Biochemist: Which surface of the target, Immunity protein 22 from Gimesia, does this 68-residue minibinder cover?

Target: MRFETDGKISLWLFQETADEDLDDDILKTQFGITTYDEDMLEVGGSDEWKMTPLRKVFEPMSYSASWVEDALASAKELGIKKCRRAFLILNFAYDPQKVQNPLPADPVFLGVFDYADDD

Starting binder: MKKLYPEIAKKYKKIIKEKIEEGKVSKELFKILAAQVMLEHGLKTPKDHKEIKRHLLTLYKEAKKESQ

Co-folded model of the target and the binder:
């Protein structure tokens, strides 16, 4: 399944620790993603899997000022205030309705958000 | 990015050496560290993230060779 979409980001939040096997790609194995540009994948959060407030997790990610408030609002609707890590794919609009397999409970797919180049 | 390379080499090579000794190196580590470098230097684009990650991977190769 191909989801590349200019101007969008997709976010996943880890509430639990996950296996860090170098050959494991959870987005491909559990979310039905066939391919994505790995140079557009960013990871925020703790290298030690500590629960960290979402604003701190998102702040270092590309263009975060343009999407962080939207992401925080969506997380609040789900009752999520912290995560251990977050995966972000830029220019990507994941659609779980196009995937036949059930989504895992973790990482949580938070949503798709517009971003802007804040030059 | 000449200014970023010396600063990256000094601080983050030490961090990477520590992660090697602890057995905590993963591909996610370098993306997490790249985001930290971006924050520290006010960088905001995925092109910057990619370049920083490439520099960190070079430091990792050097640090791993020195740790053996």
């Amino acid at each position: 399944m191909r989801f590349e979409t200019d101007g969008k980001i997709s976010l996943w939040l880890f509430q639990e620790t996950a296996d860090e096997d170098l050959d494991d790609d959870i987005l491909k194995t559990q979310f039905g993603i066939t391919t994505y540009d790995e140079d557009m994948l960013e990871v925020g959060g703790s290298d030690e899997w500590k629960m960290t407030p979402l604003r701190k997790v998102f702040e270092p990610m590309s263009y975060s000022a343009s999407w962080v408030e939207d992401a925080l609002a969506s997380a609040k609707e789900l009752g999520i205030k912290k995560c251990r890590r977050a995966f972000l794919i830029l220019n990507f609009a994941y659609d779980p309705q196009k995937v036949q397999n059930p989504l895992p409970a973790d990482p949580v797919f938070l949503g798709v958000f517009d971003y802007a180049d804040d030059d | 990015m000449k200014k970023l390379y010396p600063e990256i080499a000094k601080k983050y090579k030490k961090i990477i050496k520590e992660k090697i000794e602890e057995g905590k190196v993963s591909k996610e580590l370098f993306k997490i560290l790249a985001a930290q470098v971006m924050l520290e230097h006010g960088l905001k684009t995925p092109k910057d993230h990619k370049e920083i990650k490439r520099h960190l991977l070079t430091l990792y190769k050097e640090a791993k060779k020195e740790s053996q």

Structural biologist: It covers a strand carrying target Leu41, Glu42 and Val43, a hydrophobic patch of Met40, Tyr63 and Leu90, and nearby loops, with acidic residues all around. Every structure and change in binding here is computed, not measured. Each step modifies the reference, meaning the best design so far.

Biochemist: With Glu28→Ser + Pro46→Leu, would the binder hold on more firmly?

Structural biologist: No, far less firmly, by prediction. Binder Glu28 lies against target Phe87, while Pro46, opening the binder's third helix, nestles into the hydrophobic patch. The variant cannot be placed reliably, so its contacts are unknown.

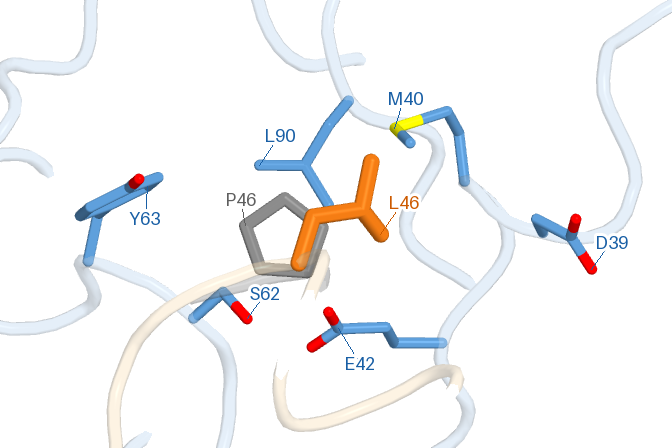
Pro46→Leu overlaid on the reference pose, with the old side chain gray, the new one orange, and target residues including Met40, Tyr63 and Leu90 blue. Dashes in these pictures mark polar contacts in a single prediction; a bond that most other predictions lack is treated as absent in the text.

Biochemist: What's the likely effect of Ala35→Leu + Pro46→Leu?

Structural biologist: A large predicted loss in binding. Ala35, in the binder's second helix, only grazes target Val43 and Pro60. Leucines might crowd either site, but no dependable arrangement emerges to show it.

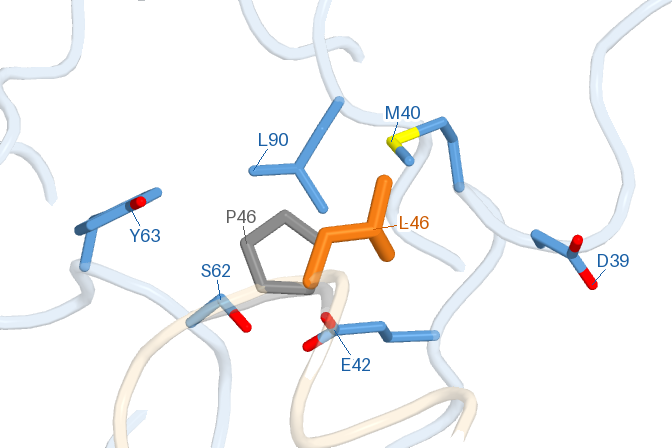
Pro46→Leu overlaid on the reference pose, near target Met40, Ser62 and Tyr63.

Biochemist: True or false: Glu28→Ser + Gln36→Arg would favor binding.

Structural biologist: True, and the predicted gain is large, so this becomes the reference. In the binder's second helix, Gln36 has no steady partner, whereas Arg36 forms a salt bridge with target Asp47. Ser28 gives up most packing against target Phe87 but removes a negative charge near target Glu20. Both plausibly suit an acidic surface, though their contributions cannot be separated.

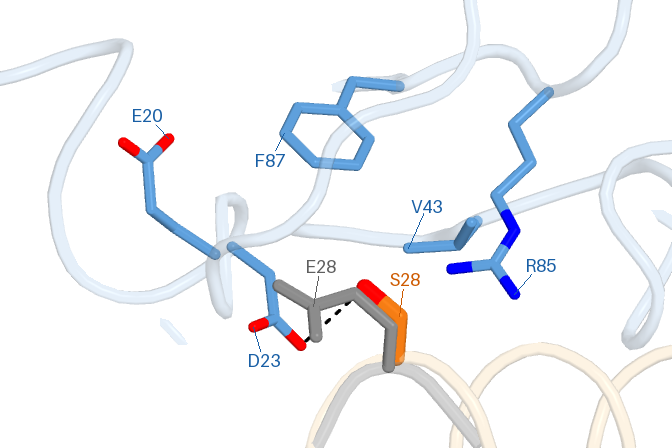
Glu28→Ser near target Glu20, Arg85 and Phe87.

Biochemist: Would you expect Ala35→Leu + Pro46→Leu to help on this new background?

Structural biologist: No, I expect it to hinder engagement severely. Binder Ala35 now rests on target Pro60, and binder Pro46 still occupies the hydrophobic patch. With both leucines, the placement is again uncertain.

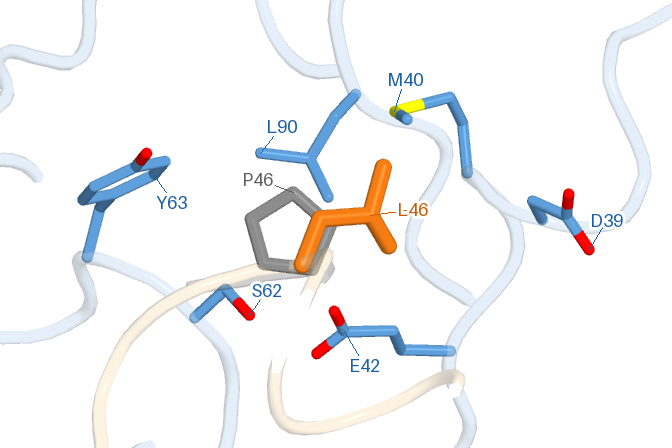
Pro46→Leu overlaid on the reference pose, beside target Met40, Tyr63 and Leu90.

Biochemist: Would Lys31→Gln + Ala35→Leu give a firmer hold?

Structural biologist: No, a much weaker one is predicted. Binder Lys31 hydrogen-bonds to the backbone of target Glu38 and Leu41; glutamine keeps only the packing against target Val43. Binder Leu35 reaches target Met61 as well as Pro60, but that apparently cannot make up for the lost bonds.

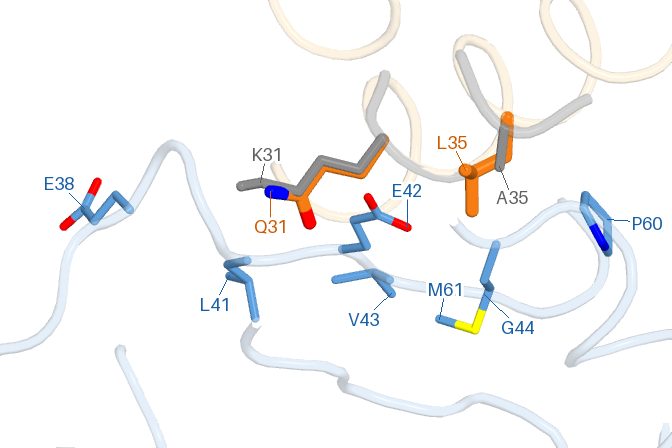
Lys31→Gln + Ala35→Leu near target Leu41, Val43, Pro60 and Met61.

Biochemist: What is Ile32→Tyr + Ala35→Leu likely to do?

Structural biologist: Predicted binding falls sharply. Binder Ile32 fits against target Val43, Asp47 and Arg85. Enlarging it and Ala35 together may overfill this face of the helix, though the variant's geometry is unresolved.

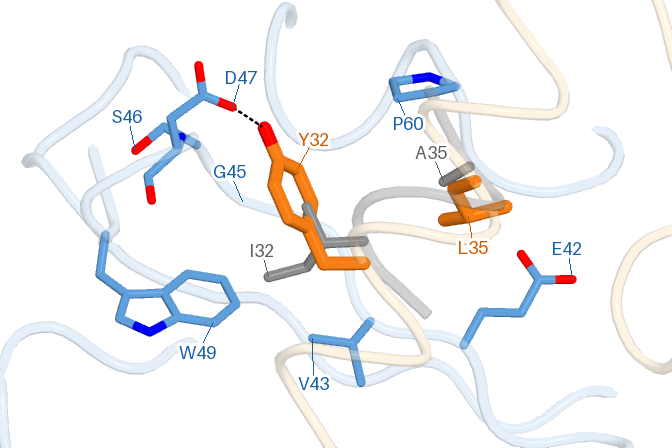
Ile32→Tyr + Ala35→Leu near target Val43, Asp47 and Pro60.

Biochemist: True or false: Lys24→Asn + Pro46→Tyr would favor binding.

Structural biologist: False; it is predicted to disfavor binding strongly, leaving no convincing pose. Binder Lys24 sits in a loop without a steady partner, so I suspect the exchange of compact proline for bulky tyrosine at the hydrophobic patch.

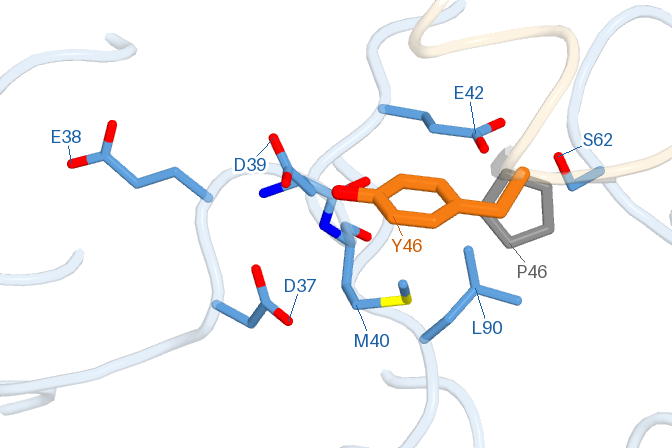
Pro46→Tyr overlaid on the reference pose, near target Asp39, Met40 and Leu90.

Biochemist: Should Lys31→Gln + Thr45→Asp help the binder engage?

Structural biologist: No, modelled engagement is far worse, with no reliable placement. Binder Thr45, in a loop, leans on target Tyr63 and bonds through its backbone to target Ser62. Adding an acid there while removing Lys31's positive charge probably suits this acidic target poorly.

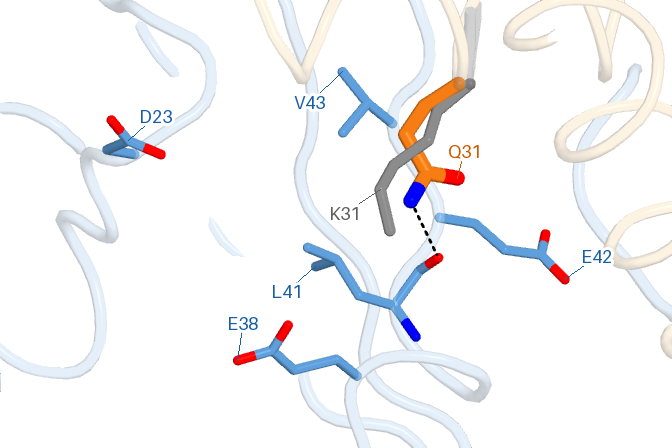
Lys31→Gln near target Glu38, Leu41 and Val43.

Biochemist: Would the binder grip more firmly with Lys27→Arg + His49→Lys?

Structural biologist: No, its predicted grip is much weaker. Binder Lys27 merely brushes target Asp23, while arginine contacts target Leu22 and forms a salt bridge with Glu38. Binder Lys49 keeps histidine's packing against target Glu42 and adds a salt bridge. However, the binder's Lys44 and Thr45 lose polar links to target Tyr63, Asp119 and Ser62, which may outweigh those gains.

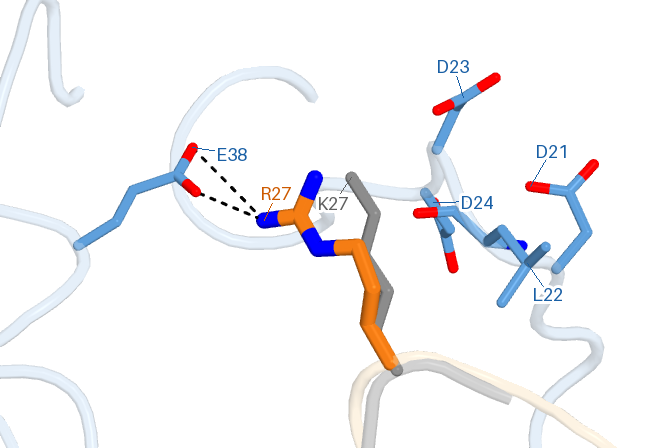
Lys27→Arg near target Leu22, Asp23 and Glu38.

Biochemist: What's the likely effect of Lys27→Gly + Lys31→Arg?

Structural biologist: A large computed loss in binding, with no trustworthy structure. Glycine may loosen the binder's second helix, and arginine, though still positive, may not fit where Lys31 meets the target backbone.

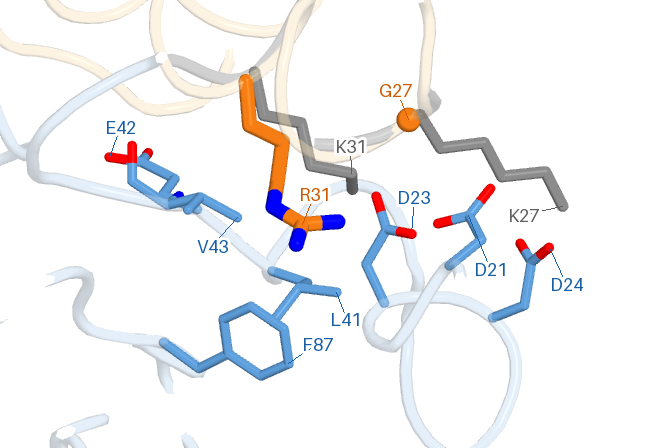
Lys27→Gly + Lys31→Arg overlaid on the reference pose, near target Asp23, Leu41 and Val43.

Biochemist: True or false: Lys31→Ile + Ala35→Gln would favor binding.

Structural biologist: False; predicted binding is far poorer. Binder Ile31 lies along target Leu41, Glu42 and Val43 but cannot make lysine's hydrogen bonds. Binder Gln35 trades packing against target Pro60 for a bond to Val43's backbone. Elsewhere, binder Lys27 gains salt bridges, but Lys44 loses its links to target Tyr63 and Asp119.

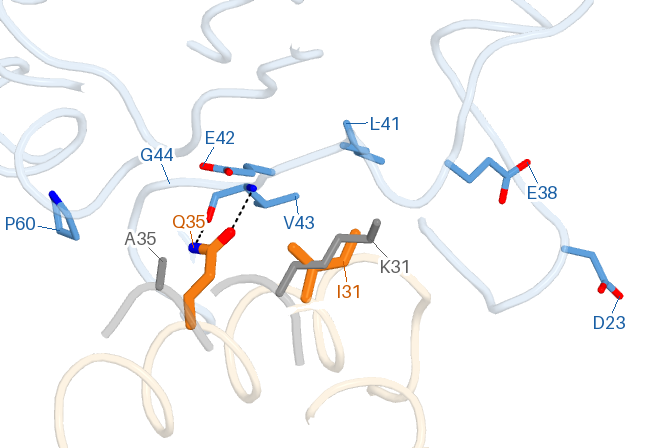
Lys31→Ile + Ala35→Gln near target Leu41, Val43 and Pro60.

Biochemist: Would you expect Ile32→Leu + Arg36→His to help?

Structural biologist: No, I expect much poorer engagement, and the pose is uncertain. Histidine, shorter and mostly neutral, is unlikely to keep the salt bridge to target Asp47, while leucine changes the shape presented to target Val43.

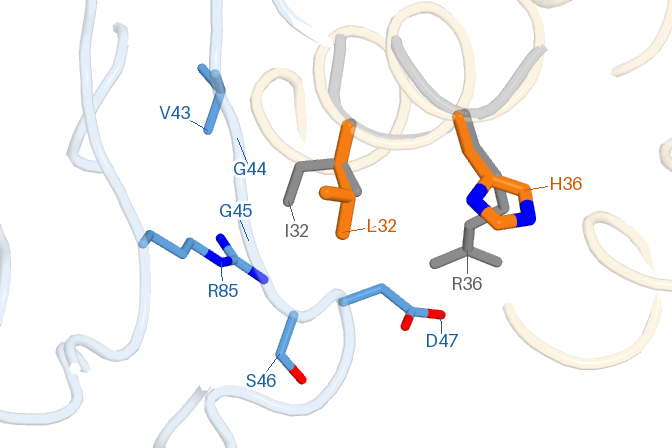
Ile32→Leu + Arg36→His overlaid on the reference pose, near target Val43, Asp47 and Arg85.

Biochemist: Would Ser28→Glu + Lys50→Gln tighten the hold?

Structural biologist: No, the predicted hold loosens greatly, with no clear placement. This restores an acid near target Glu20 and removes the charge that binder Lys50, in the third helix, pairs with target Asp39. Either could hurt.

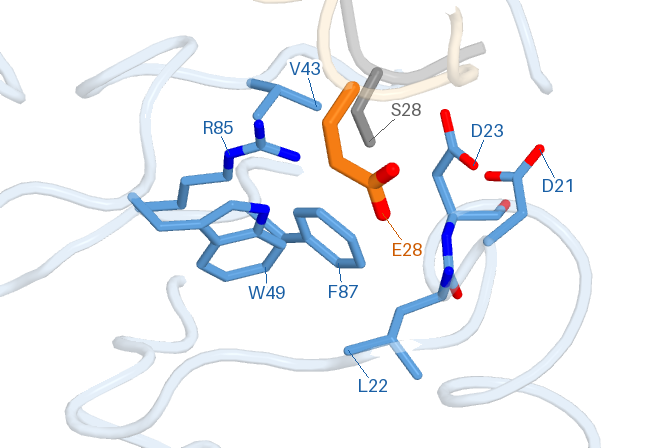
Ser28→Glu overlaid on the reference pose, near target Asp23, Arg85 and Phe87.

Biochemist: What would Ala35→Phe + His49→Ser likely do?

Structural biologist: Cause a large loss in predicted binding. Phenylalanine may be too big beside target Pro60, and serine too short to replace histidine against target Glu42, but the new contacts cannot be established.

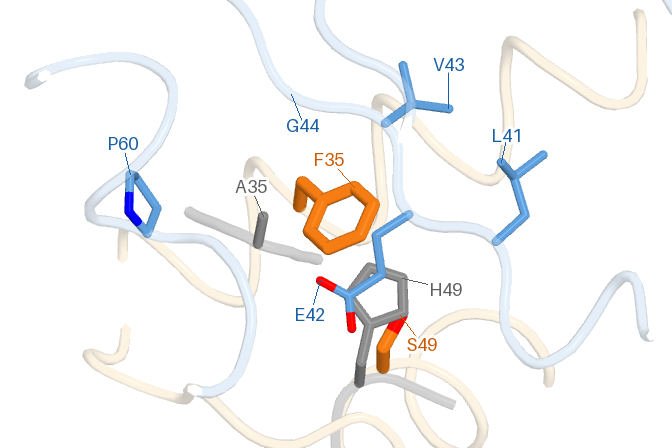
Ala35→Phe + His49→Ser near target Glu42, Val43 and Pro60.

Biochemist: True or false: Ile32→Met + Arg36→Leu would favor binding.

Structural biologist: False; modelled binding suffers badly, and no credible arrangement appears. Leucine cannot form a salt bridge with target Asp47, and flexible methionine may fit target Val43 less snugly than isoleucine does.

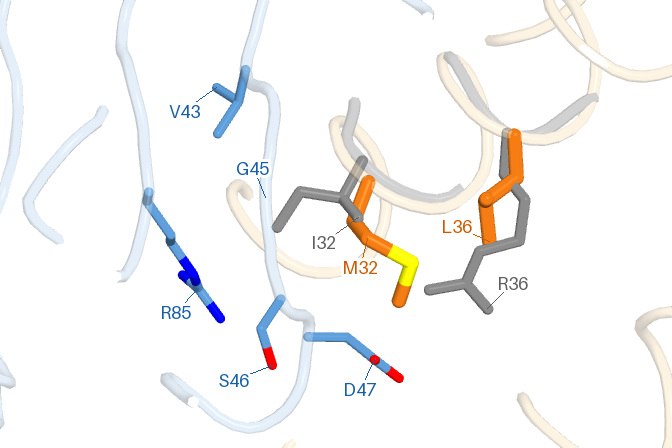
Ile32→Met + Arg36→Leu overlaid on the reference pose, near target Val43, Asp47 and Arg85.

Biochemist: Should Lys19→His + Lys44→His aid engagement?

Structural biologist: No, it is predicted to hinder it greatly. Lys19, in the binder's first helix, pairs with target Asp47, and binder Lys44 with target Asp119. Histidines probably sustain neither salt bridge, although the pose is too uncertain to tell.

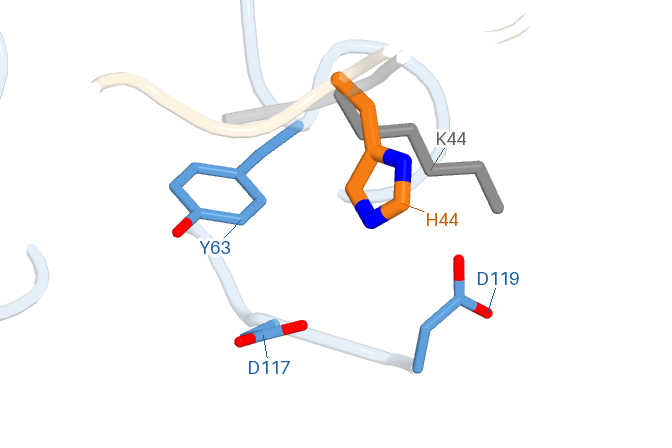
Lys44→His overlaid on the reference pose, near target Tyr63, Asp117 and Asp119.

Biochemist: Would Glu22→Asn + Ala35→Leu make the binder hold more firmly?

Structural biologist: No, far less firmly in the prediction, with no settled placement. Binder Glu22 has no lasting target contact, so suspicion falls again on extra bulk beside target Pro60.

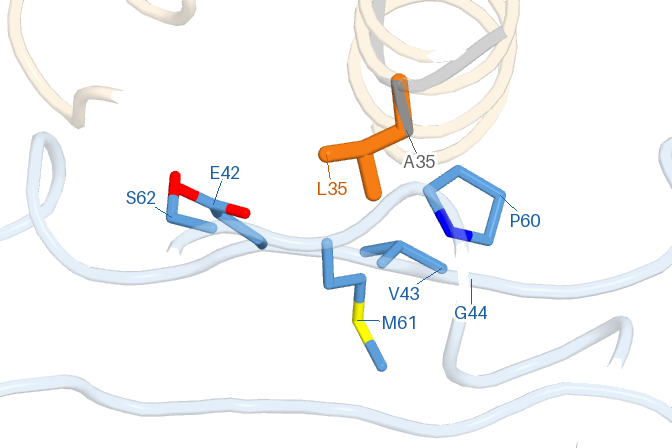
Ala35→Leu overlaid on the reference pose, near target Val43, Pro60 and Met61.

Biochemist: What's the likely effect of Met38→Lys + His49→Glu?

Structural biologist: A predicted gain in binding, making this the reference. Met38, in the binder's second helix, only skims target Pro60 and Ser62. Lysine hydrogen-bonds to Ser62 and the Pro60 backbone, and forms a salt bridge with target Glu42. Binder Glu49 still touches Glu42 despite their like charges, so I infer that lysine drives the gain, though neither substitution appears alone. Binder Arg36 also gains a bond to target Gly45's backbone, while binder Lys44 loses its bridge to target Asp119.

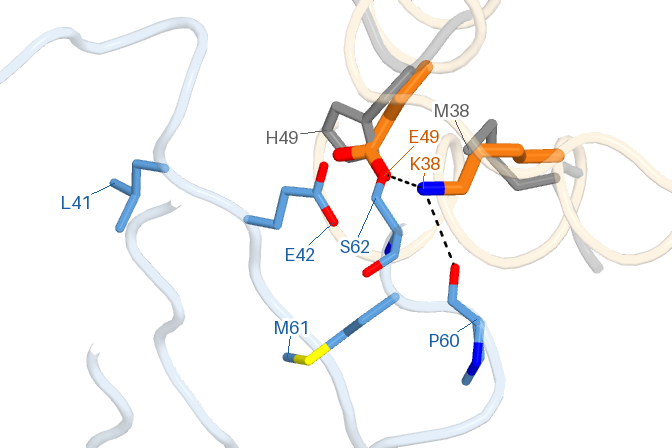
Met38→Lys + His49→Glu near target Glu42, Pro60 and Ser62.

Biochemist: True or false: Lys31→Val + Lys38→Asn would favor binding.

Structural biologist: False; predicted binding drops steeply, leaving no dependable pose. Both binder lysines donate hydrogen bonds to the target backbone, and Lys38 also pairs with target Glu42. Shorter, neutral replacements probably cannot fill those roles.

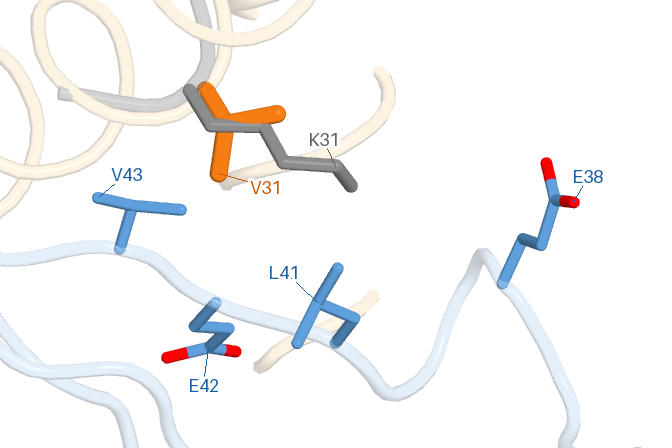
Lys31→Val overlaid on the reference pose, near target Glu38, Leu41 and Val43.

Biochemist: Which design comes out best overall?

Structural biologist: The one carrying Glu28→Ser + Gln36→Arg + Met38→Lys + His49→Glu. It is predicted to bind far better than the starting binder, with a confidently modelled interface.

Its sequence: MKKLYPEIAKKYKKIIKEKIEEGKVSKSLFKILAARVKLEHGLKTPKDEKEIKRHLLTLYKEAKKESQ

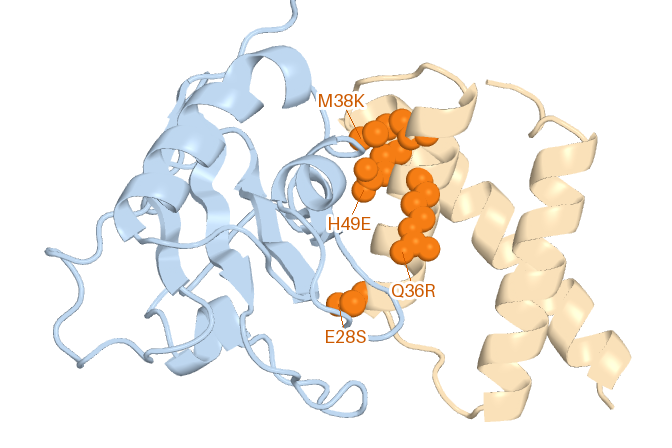
The whole final complex, with the target pale blue, the binder pale orange and side chains that differ from the start as orange spheres.

Biochemist: So what does this target want from a binder?

Structural biologist: The predictions favor long, positive side chains in particular places: binder Lys31 at the backbone of target Glu38 and Leu41, Arg36 and Lys19 at target Asp47, Lys38 among target Glu42, Pro60 and Ser62, and Lys50 at target Asp39. They also favor a small, neutral residue at binder position 28 and close nonpolar fits, with binder Ile32 on target Val43, Ala35 and Leu39 on target Pro60, and Pro46 in the hydrophobic patch.

They argue against enlarging binder Ala35, replacing Lys31 or Pro46, or gaining salt bridges at the expense of the backbone bonds from the Lys44 loop to target Ser62 and Tyr63. Because the substitutions all come in pairs, each single-position preference remains an inference.